Side-chain replacements in a minibinder for a DUF4440 protein

The starting design is an 85-residue minibinder that sits with its second and third helices, and the loop after them, against a DUF4440 domain-containing protein from Sphingomonadaceae. All structures and outcomes here are computed predictions, and none was measured.

Target sequence: MDISAMTRRYPARLLLCAALGSALLPGLAHADTKSDLEARYAALKSAMDTREPDEIKPFLTPDFKRTDLGGNSMSADQMIDRLANIPVDPNRKSTNTIISVTLEGQTAQVEQRQDASDSREGRDGETHQFAMSELSHDTWVQTGTGWLLKSTEAEQMTISRDGQVVRTMKKGDPMPPRGAGGPGGGPGGRMGPRPDGNN

Starting binder: MNRRQRRAMERAVRKLSRKYGLSEAQVRYLLEMAESLMEDLGLDADDAEGLLALMYNSPSFNFGGVIASPEMIKEAARLVQEILS

This is the structural model for those sequences.
């Protein structure tokens, strides 16, 4: 059974039943907020493409913090200074998908996914498709000037080559991820024979 | 990595940290990710460069890893390739 057969088994009938059986009140409130935040994500992307601090900072709280998978964080000023060294790449295609929104007063806790891809020619003369999918937990704060991003914390990143996942990295994993048989790895993961009895 | 390779890695960390004005911790993360892609997964330097560029040069909501210039990423992949050879 393929994935298409599973989705065909539940088209309109299951969706109708699931919608009627679900608690709708928090979902409807989150749906309005979700649409607002989708617009904010799109506008923030456009602002970041300008590389201009005066365009980007109005989307962020003064105490904004970005944290990567390795636990390294940066402020808005640090992020913007580094972006100035990265020209906009017209070949990079990306989308953002809000997975869930949880409202806590004036704060929205958001799980979102960014998918990005690029094609490059390798030394073998072949063109290869590279892809990345990053899951993050983002905190937005509603203010008198609209929703501002307070923090973004990376949770997971999946990288792929030519449609094949090559690695999934999660918050809390050793960073960078290490394969079996590396200097920090156990001997049971080593490829090929090696006597362990010598120096 | 053996002792010689680890020393070469630390030299590369200091070189790129000085050249690009990043902390040694930020540069080390990039170089060790490149090494992991090449040695642990068998990717060549071009494939590692492609994945790193995608991961680190996002100006949008994806802030994964160190934000690094295309030149820095290419240099990092080539330095690691030399270290591993």
């Amino acid at each position: 059974m393929d994935i298409s057969a599973m989705t065909r088994r539940y088209p309109a009938r299951l969706l109708l039943c699931a919608a009627l059986g679900s608690a709708l009140l928090p979902g409807l409130a989150h749906a309005d907020t979700k649409s607002d935040l989708e617009a904010r994500y799109a506008a923030l992307k456009s602002a970041m493409d300008t590389r201009e601090p005066d365009e980007i900072k109005p989307f962020l709280t003064p105490d904004f913090k970005r944290t990567d998978l390795g636990g390294n964080s940066m402020s808005a000023d640090q992020m913007i200074d580094r972006l100035a060294n990265i020209p906009v790449d017209p070949n990079r295609k990306s989308t953002n998908t809000i997975i869930s929104v949880t409202l806590e007063g004036q704060t929205a806790q958001v799980e979102q996914r960014q998918d990005a891809s690029d094609s490059r020619e390798g030394r073998d003369g072949e063109t290869h498709q590279f892809a990345m999918s990053e899951l993050s937990h983002d905190t937005w704060v509603q203010t008198g000037t609209g929703w501002l991003l307070k923090s973004t914390e990376a949770e997971q990143m999946t990288i792929s080559r030519d449609g094949q996942v090559v690695r999934t990295m999660k918050k809390g994993d050793p960073m960078p991820p290490r394969g079996a048989g590396g200097p920090g790895g156990g001997p049971g993961g080593r490829m090929g024979p090696r006597p362990d009895g010598n120096n | 990595m053996n002792r010689r390779q680890r020393r070469a890695m630390e030299r590369a960390v200091r070189k790129l940290s000085r050249k690009y004005g990043l902390s040694e911790a930020q540069v080390r993360y990039l170089l060790e990710m490149a090494e992991s892609l090449m040695e642990d997964l068998g990717l060549d330097a071009d494939d590692a460069e492609g994945l790193l560029a995608l991961m680190y040069n996002s100006p949008s909501f994806n802030f994964g890893g160190v934000i690094a210039s295309p030149e820095m990423i290419k240099e990092a992949a080539r330095l690691v390739q030399e270290i591993l050879s």

Binder helix 2 follows the target loop from M175 to G179. Helix 3 lays L51, L54 and M55 on target strands around F130, M132 and I159, while its D46 and D47 pair with target arginines. The binder's next loop reaches target R82, I86 and Q114. Each trial makes replacements in the baseline, the best binder so far, and is compared with it.

Trial 1. Q: Binder M33 rests on target P176 and P177, binder M55 on target M157 and I159, and binder N57 on target I86. What's the binding verdict on M33->Q, M55->A and N57->H together?

A: Unfavorable: weaker predicted binding. H57 still meets target I86, but Q33 and A55 only graze the target, and the binder shifts. Losing the nonpolar packing of both methionines is a likely cause, though the replacements are not separated here.

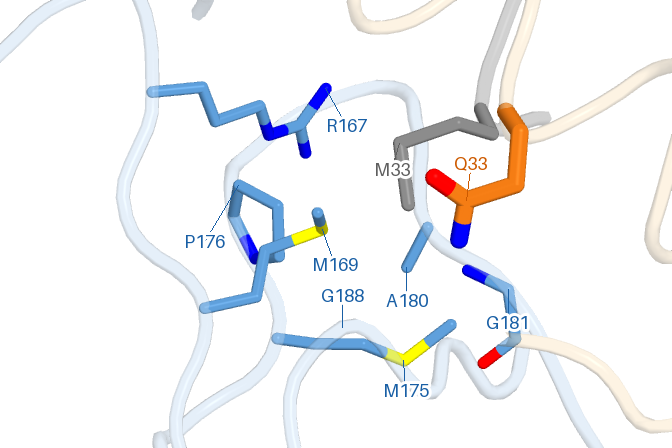
M33->Q near target R167, M169, M175 and P176, with the old side chain gray, the new one orange and target residues blue. Throughout, dashed lines are the polar contacts of just the one model drawn; the description keeps to bonds found in a majority of the models.

Trial 2. Q: Binder N57, in helix 3, leans on target I86. Does N57->G sacrifice binding strength?

A: No, predicted strength is about preserved, and the baseline stays. Glycine hardly reaches target I86. As the binder shifts, its S60 gains a hydrogen bond to target R66 and its D46 loses a salt bridge to target R123, so gains may offset losses.

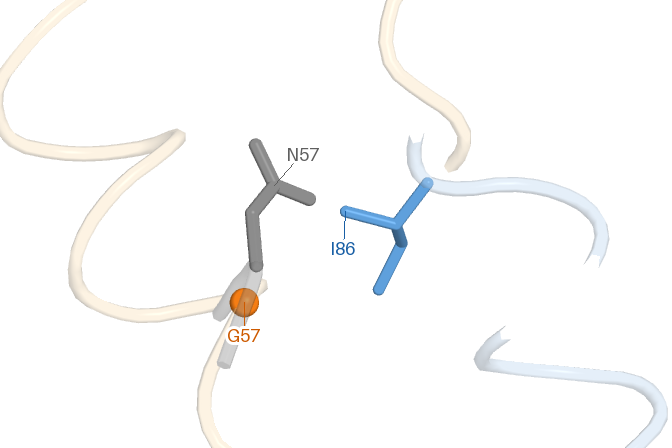
N57->G beside target I86.

Trial 3. Q: Binder M33, in helix 2, lies against target P176 and P177. Does the M33->W variant weaken or strengthen the association with the target?

A: It strengthens the predicted association greatly and becomes the baseline. Tryptophan keeps both prolines and adds target M169 and M175 as the pose adjusts. Its broad ring probably covers this nonpolar patch more fully than methionine or the polar glutamine can.

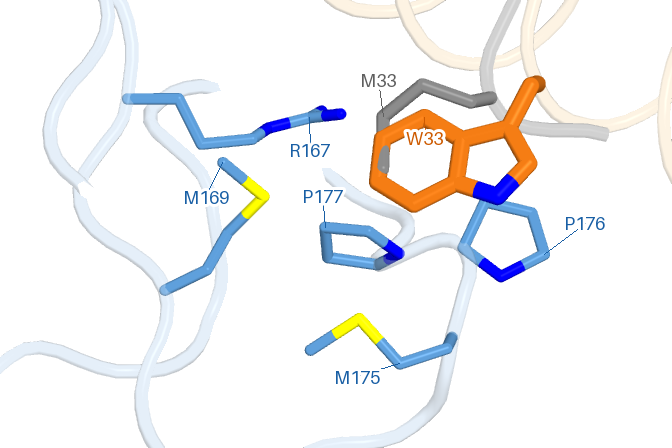
M33->W with target M169, M175, P176 and P177.

Trial 4. Q: Binder G50, in helix 3, just brushes target R120 and F130. If we swap in G50->E, does the binder hold on any differently?

A: Yes, it is predicted to lose much of its hold. Glutamate presses on both residues and forms a salt bridge with target R120, but also approaches target D118. Repulsion, along with the cost of confining a charge where there was no side chain, may outweigh the new pairing.

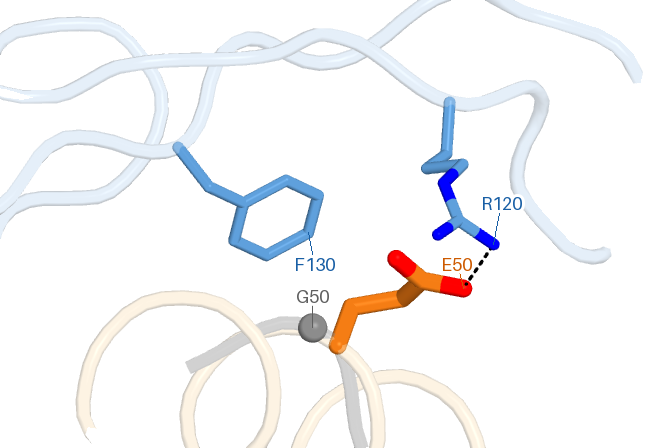
G50->E beside target R120 and F130.

Trial 5. Q: Binder S36 hydrogen-bonds to target R167 and the P177 backbone. Binder L54 covers target A116, S117 and F130 through M132, and binder S69 grazes target N85. I only have budget for variants that improve binding. Does S36->A with L54->E and S69->D qualify?

A: It doesn't; predicted binding falls sharply. A36 loses the hydrogen bonds, D69 finds no lasting contact, and E54 trades its packing for a salt bridge to target R92, close to the target's acidic D89 and D118. The lost leucine is a plausible cause, but its share is not isolated.

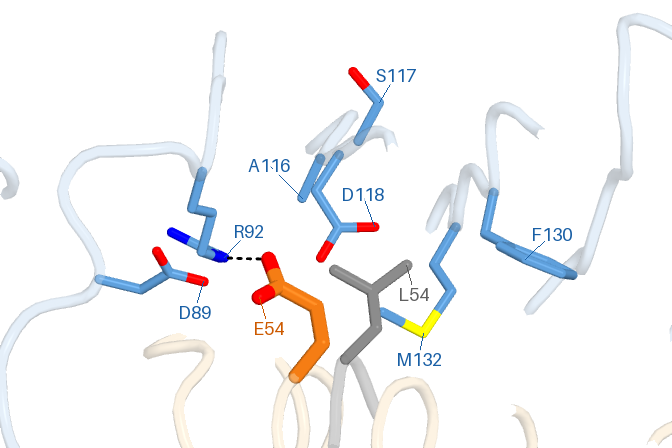
L54->E among target D89, R92, D118, F130 and M132.

Trial 6. Q: Binder Y56, in helix 3, lies on target R82 and I86, and its backbone hydrogen-bonds to that arginine. What's the binding verdict on Y56->Q?

A: Indifferent: no real change is predicted, so tyrosine stays. Glutamine gives up the packing but keeps the backbone bond, which suggests that the ring contributes little.

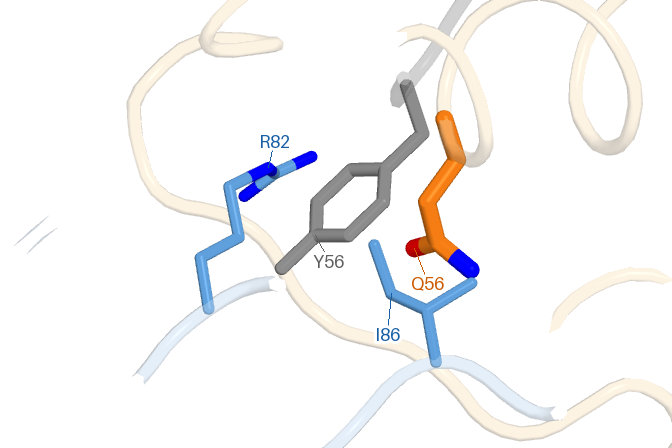
Y56->Q beside target R82 and I86.

Trial 7. Q: Binder E32 touches target P176, binder D46 forms a salt bridge and a hydrogen bond with target R123, and binder N57 meets target I86 and R92. Does combining E32->I, D46->N and N57->E sacrifice binding strength?

A: Yes, a great deal of predicted strength is sacrificed. I32 keeps the proline contact, while N46 touches target R123 without either bond. E57 pairs with target R92 but sits near target D89. That repulsion and loosened helix 2 contacts may both contribute, though no single replacement can be blamed.

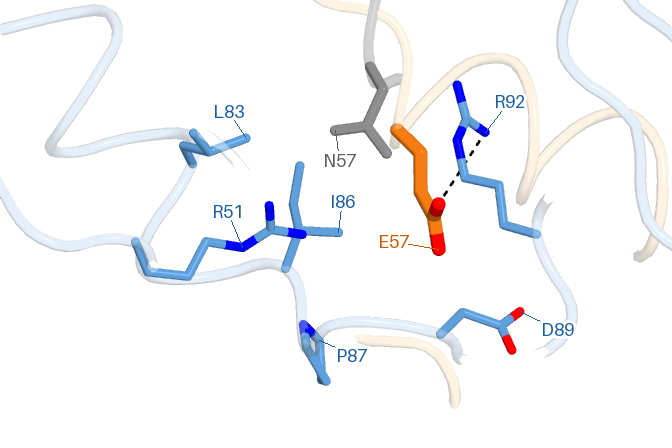
N57->E with target I86, D89 and R92.

Trial 8. Q: Binder L41 rests on target R167, binder N57 meets target I86 and R92, and binder F63, in the loop, skims target R82. Does the variant with L41->A, N57->G and F63->E weaken or strengthen the association?

A: It strengthens the modelled association, and all three replacements enter the baseline. A41 and G57 make only faint contact. In the shifted pose, E63 lies against target D68, L69 and M175 and hydrogen-bonds to the backbone of target L69 and G70. Backbone amides suit a carboxylate and may compensate for the like charge of target D68, but the gain belongs to the trio.

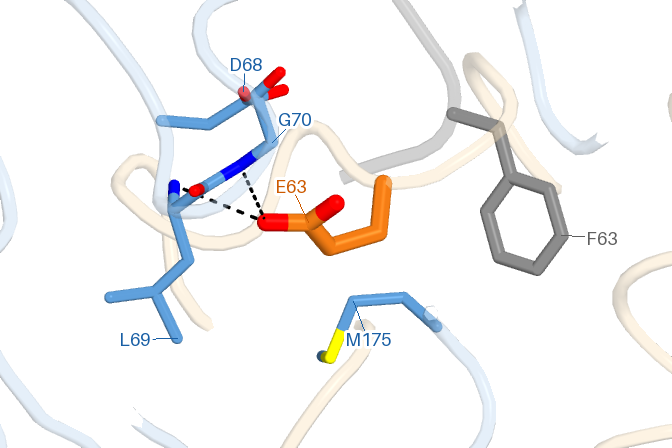
F63->E near target D68, L69, G70 and M175, with the old binder laid onto the new pose.

Trial 9. Q: Binder V66, in the loop, scarcely reaches target R82. If we swap in V66->Y, does the binder hold on any differently?

A: Not really; the predicted hold is much the same, and valine stays. Y66 hydrogen-bonds to target R82 through its backbone, so the larger side chain appears to add little of its own.

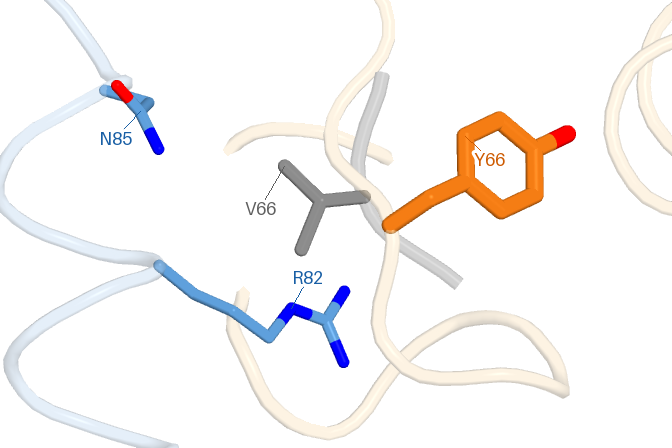
V66->Y beside target R82 and N85.

Trial 10. Q: Binder D47, in helix 3, sits against target F130 and forms a salt bridge with target R161. My budget covers only improved binding. Does D47->Y qualify?

A: It doesn't; computed binding drops steeply. Tyrosine touches target R120 and F130, but the salt bridge is gone, and the shifted binder loses contacts as far away as its P59. The charge pair probably helps hold helix 3 in position.

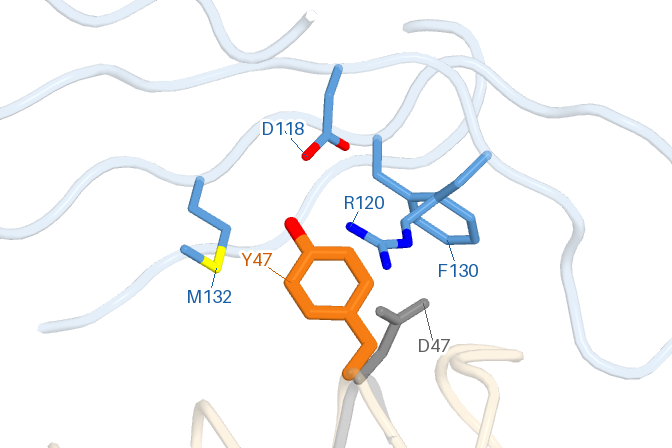
D47->Y near target D118, R120, F130 and M132, with the old binder laid onto the new pose.

Trial 11. Q: Binder M55, in helix 3, nestles against target I159. What's the binding verdict on M55->E?

A: Unfavorable: much weaker predicted binding. Glutamate contacts target M132 instead, and binder E63 loses its hydrogen bond to target L69. A carboxylate likely sheds water at this nonpolar surface without gaining a partner in return.

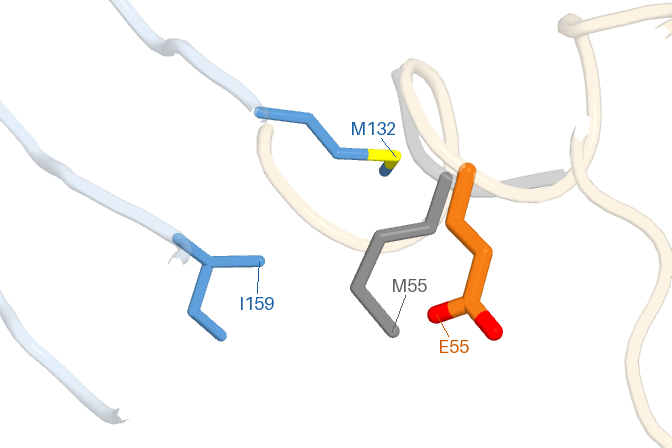
M55->E with target M132 and I159.

Trial 12. Q: Binder D46 hydrogen-bonds to the backbone of target R123, binder L51 touches target F130, I159 and V166, and binder A68 has no consistent contact. Does combining D46->E, L51->V and A68->Q sacrifice binding strength?

A: Yes, predicted strength is sacrificed. E46 keeps the hydrogen bond and Q68 brushes target N85, but V51 no longer reaches target V166, and the pose moves. The shorter valine may underfill its site, although it is not tried alone.

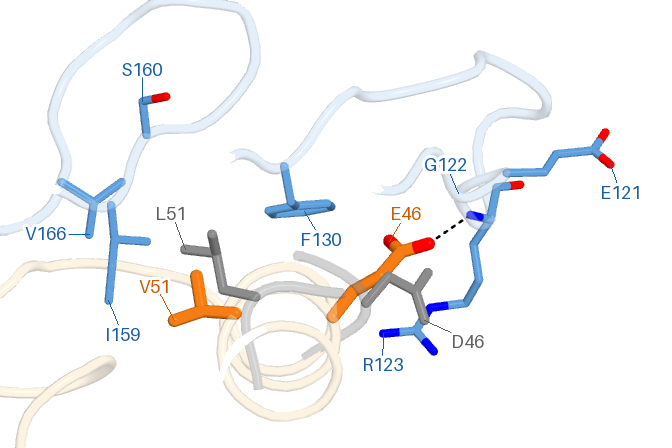
L51->V and D46->E with target R123, F130, I159 and V166.

Trial 13. Q: Binder S36 hydrogen-bonds to target R167 and P177, while binder D40 and E49 form salt bridges with target R167 and R120, respectively. Does the variant with S36->P, D40->M and E49->K weaken or strengthen the association?

A: It weakens the predicted association severely. The binder cannot be placed reliably, so there are no new contacts to interpret. On general grounds, proline could disrupt helix 2, methionine cannot form a salt bridge, and lysine could repel target R120.

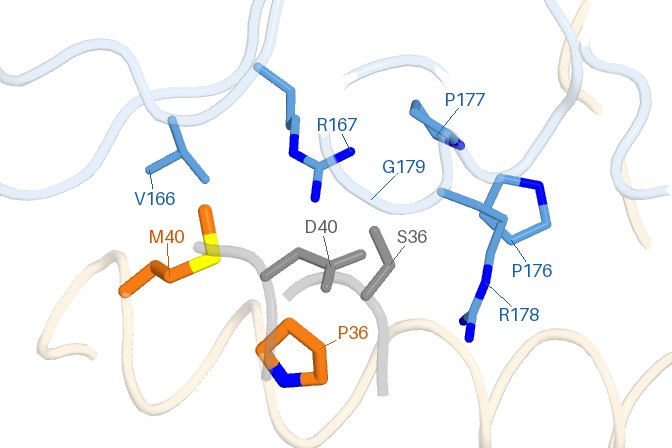
D40->M and S36->P near target R167 and P176 through G179, with the variant laid onto the earlier design's pose.

Trial 14. Q: Binder P59 lies on target M48 and L83. Binder F61 touches target M157 and bonds through its backbone to target R82, while binder A68 has no regular partner. If we swap in P59->Q, F61->D and A68->L, does the binder hold on any differently?

A: Yes, it is expected to lose hold. Q59 makes a backbone hydrogen bond to target R82, D61 only skims target D68, and L68 finds no partner. The binder shifts, and its N62 loses contacts too. Together the polar replacements probably deprive this loop of useful nonpolar packing.

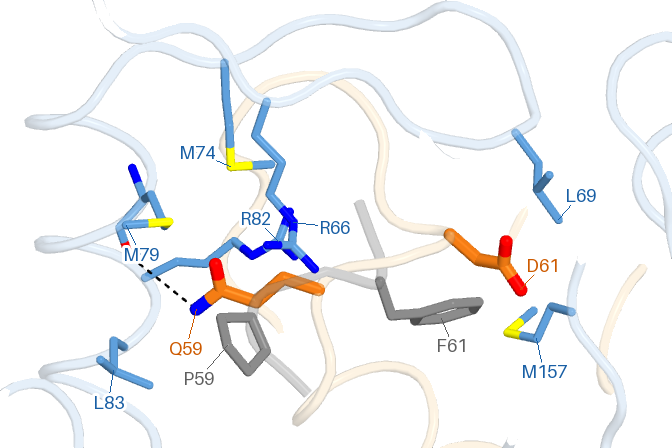
P59->Q and F61->D with target M79, R82, L83 and M157.

Trial 15. Q: Binder M55 contacts I159 on a target strand. I can pay only for variants that improve binding. Does M55->R qualify?

A: It doesn't; predicted binding goes far down. Like glutamate, arginine ends up against target M132. The pose shifts, and binder W33 parts from target M175. Since both charges fare badly, the site seems to need a nonpolar side chain.

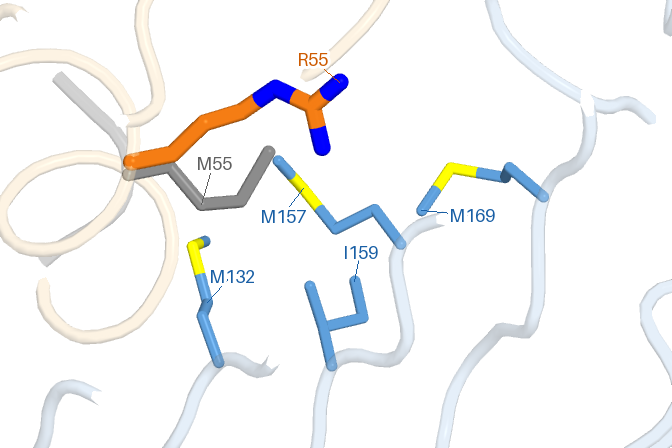
M55->R among target M132, M157, I159 and M169.

Trial 16. Q: Binder D46, in helix 3, touches target R123 and hydrogen-bonds to its backbone. What's the binding verdict on D46->A?

A: Indifferent: predicted binding hardly changes, and aspartate stays. Alanine still touches target R123 without the hydrogen bond. That bond seems dispensable in this baseline, perhaps because water can take its place.

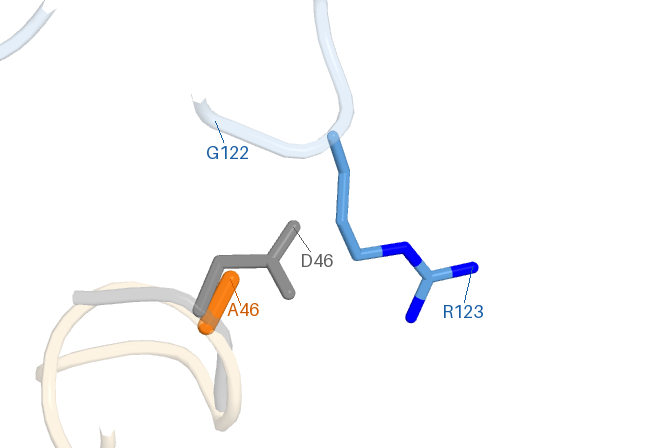
D46->A beside target G122 and R123.

Trial 17. Q: Binder S60, in the loop, touches target R66 and hydrogen-bonds to target E134. Does S60->W sacrifice binding strength?

A: No, predicted strength improves, and W60 joins the baseline. Tryptophan settles among target L44, M48, F64, R66, M79 and T152, and its backbone hydrogen-bonds to that arginine. Filling this largely nonpolar pocket probably more than repays the lost serine bond.

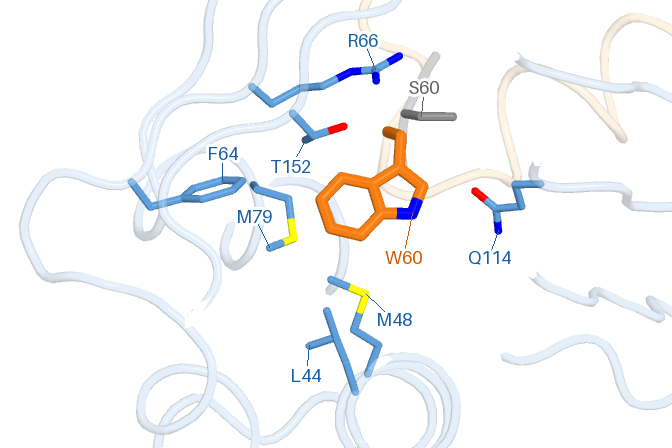
S60->W among target L44, M48, F64, R66, M79 and T152.

Trial 18. Q: Binder Y29 rests on target M175 and P176, binder A41 grazes target V166 and R167, and binder E63 hydrogen-bonds to the backbone of target L69 and G70. Does the variant with Y29->E, A41->I and E63->W weaken or strengthen the association?

A: It weakens the computed association. I41 makes fuller contact with target V166 and R167, but E29 retains only a faint touch on target M175. W63 exchanges the hydrogen bonds for packing against target M157 and M175. The added bulk apparently cannot make up for those bonds and the tyrosine ring, though the separate effects are unknown.

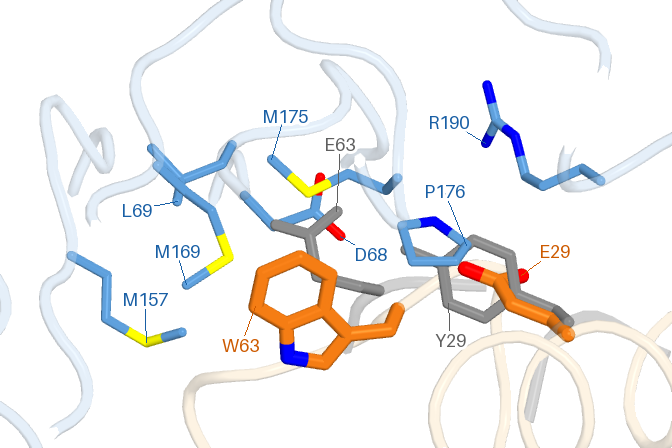
E63->W and Y29->E with target D68, L69, M157, M175 and P176.

The best design overall is the one from trial 17, carrying M33->W, L41->A, N57->G, S60->W and F63->E. It is predicted to bind far better than the start, and its interface is modelled with confidence.

Final binder: MNRRQRRAMERAVRKLSRKYGLSEAQVRYLLEWAESLMEDAGLDADDAEGLLALMYGSPWFNEGGVIASPEMIKEAARLVQEILS

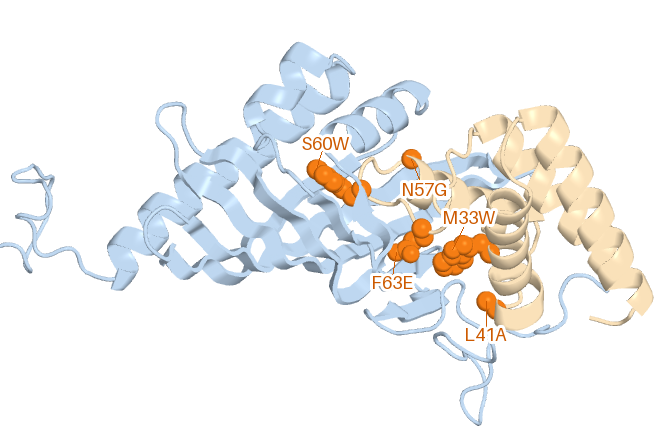
The whole final complex, with the target pale blue, the binder pale orange and side chains that differ from the start as orange spheres.

The predictions favor large aromatic side chains where this target offers a nonpolar surface to cover: binder W33 against the target's methionines and prolines around M175, and binder W60 in the pocket lined by target L44, M48, F64 and M79. They also favor keeping binder L51, L54 and M55 on the target strands and binder P59 and F61 in the loop, though of these only M55 is varied alone.

Among polar contacts, they favor binder D47 paired with target R161. Combined replacements give less direct support to binder S36 bonded to target R167 and P177, and to binder E63 bonded to the backbone of target L69 and G70. Binder positions 46, 56, 57 and 66 each tolerate the one replacement tried there alone.

The predictions argue against either charge at binder position 55, glutamate at binder position 50 and probably 54, both near target D118, and trading the binder's D47 salt bridge for bulk. Proline within helix 2, together with the loss of acids that face target arginines, is also best avoided.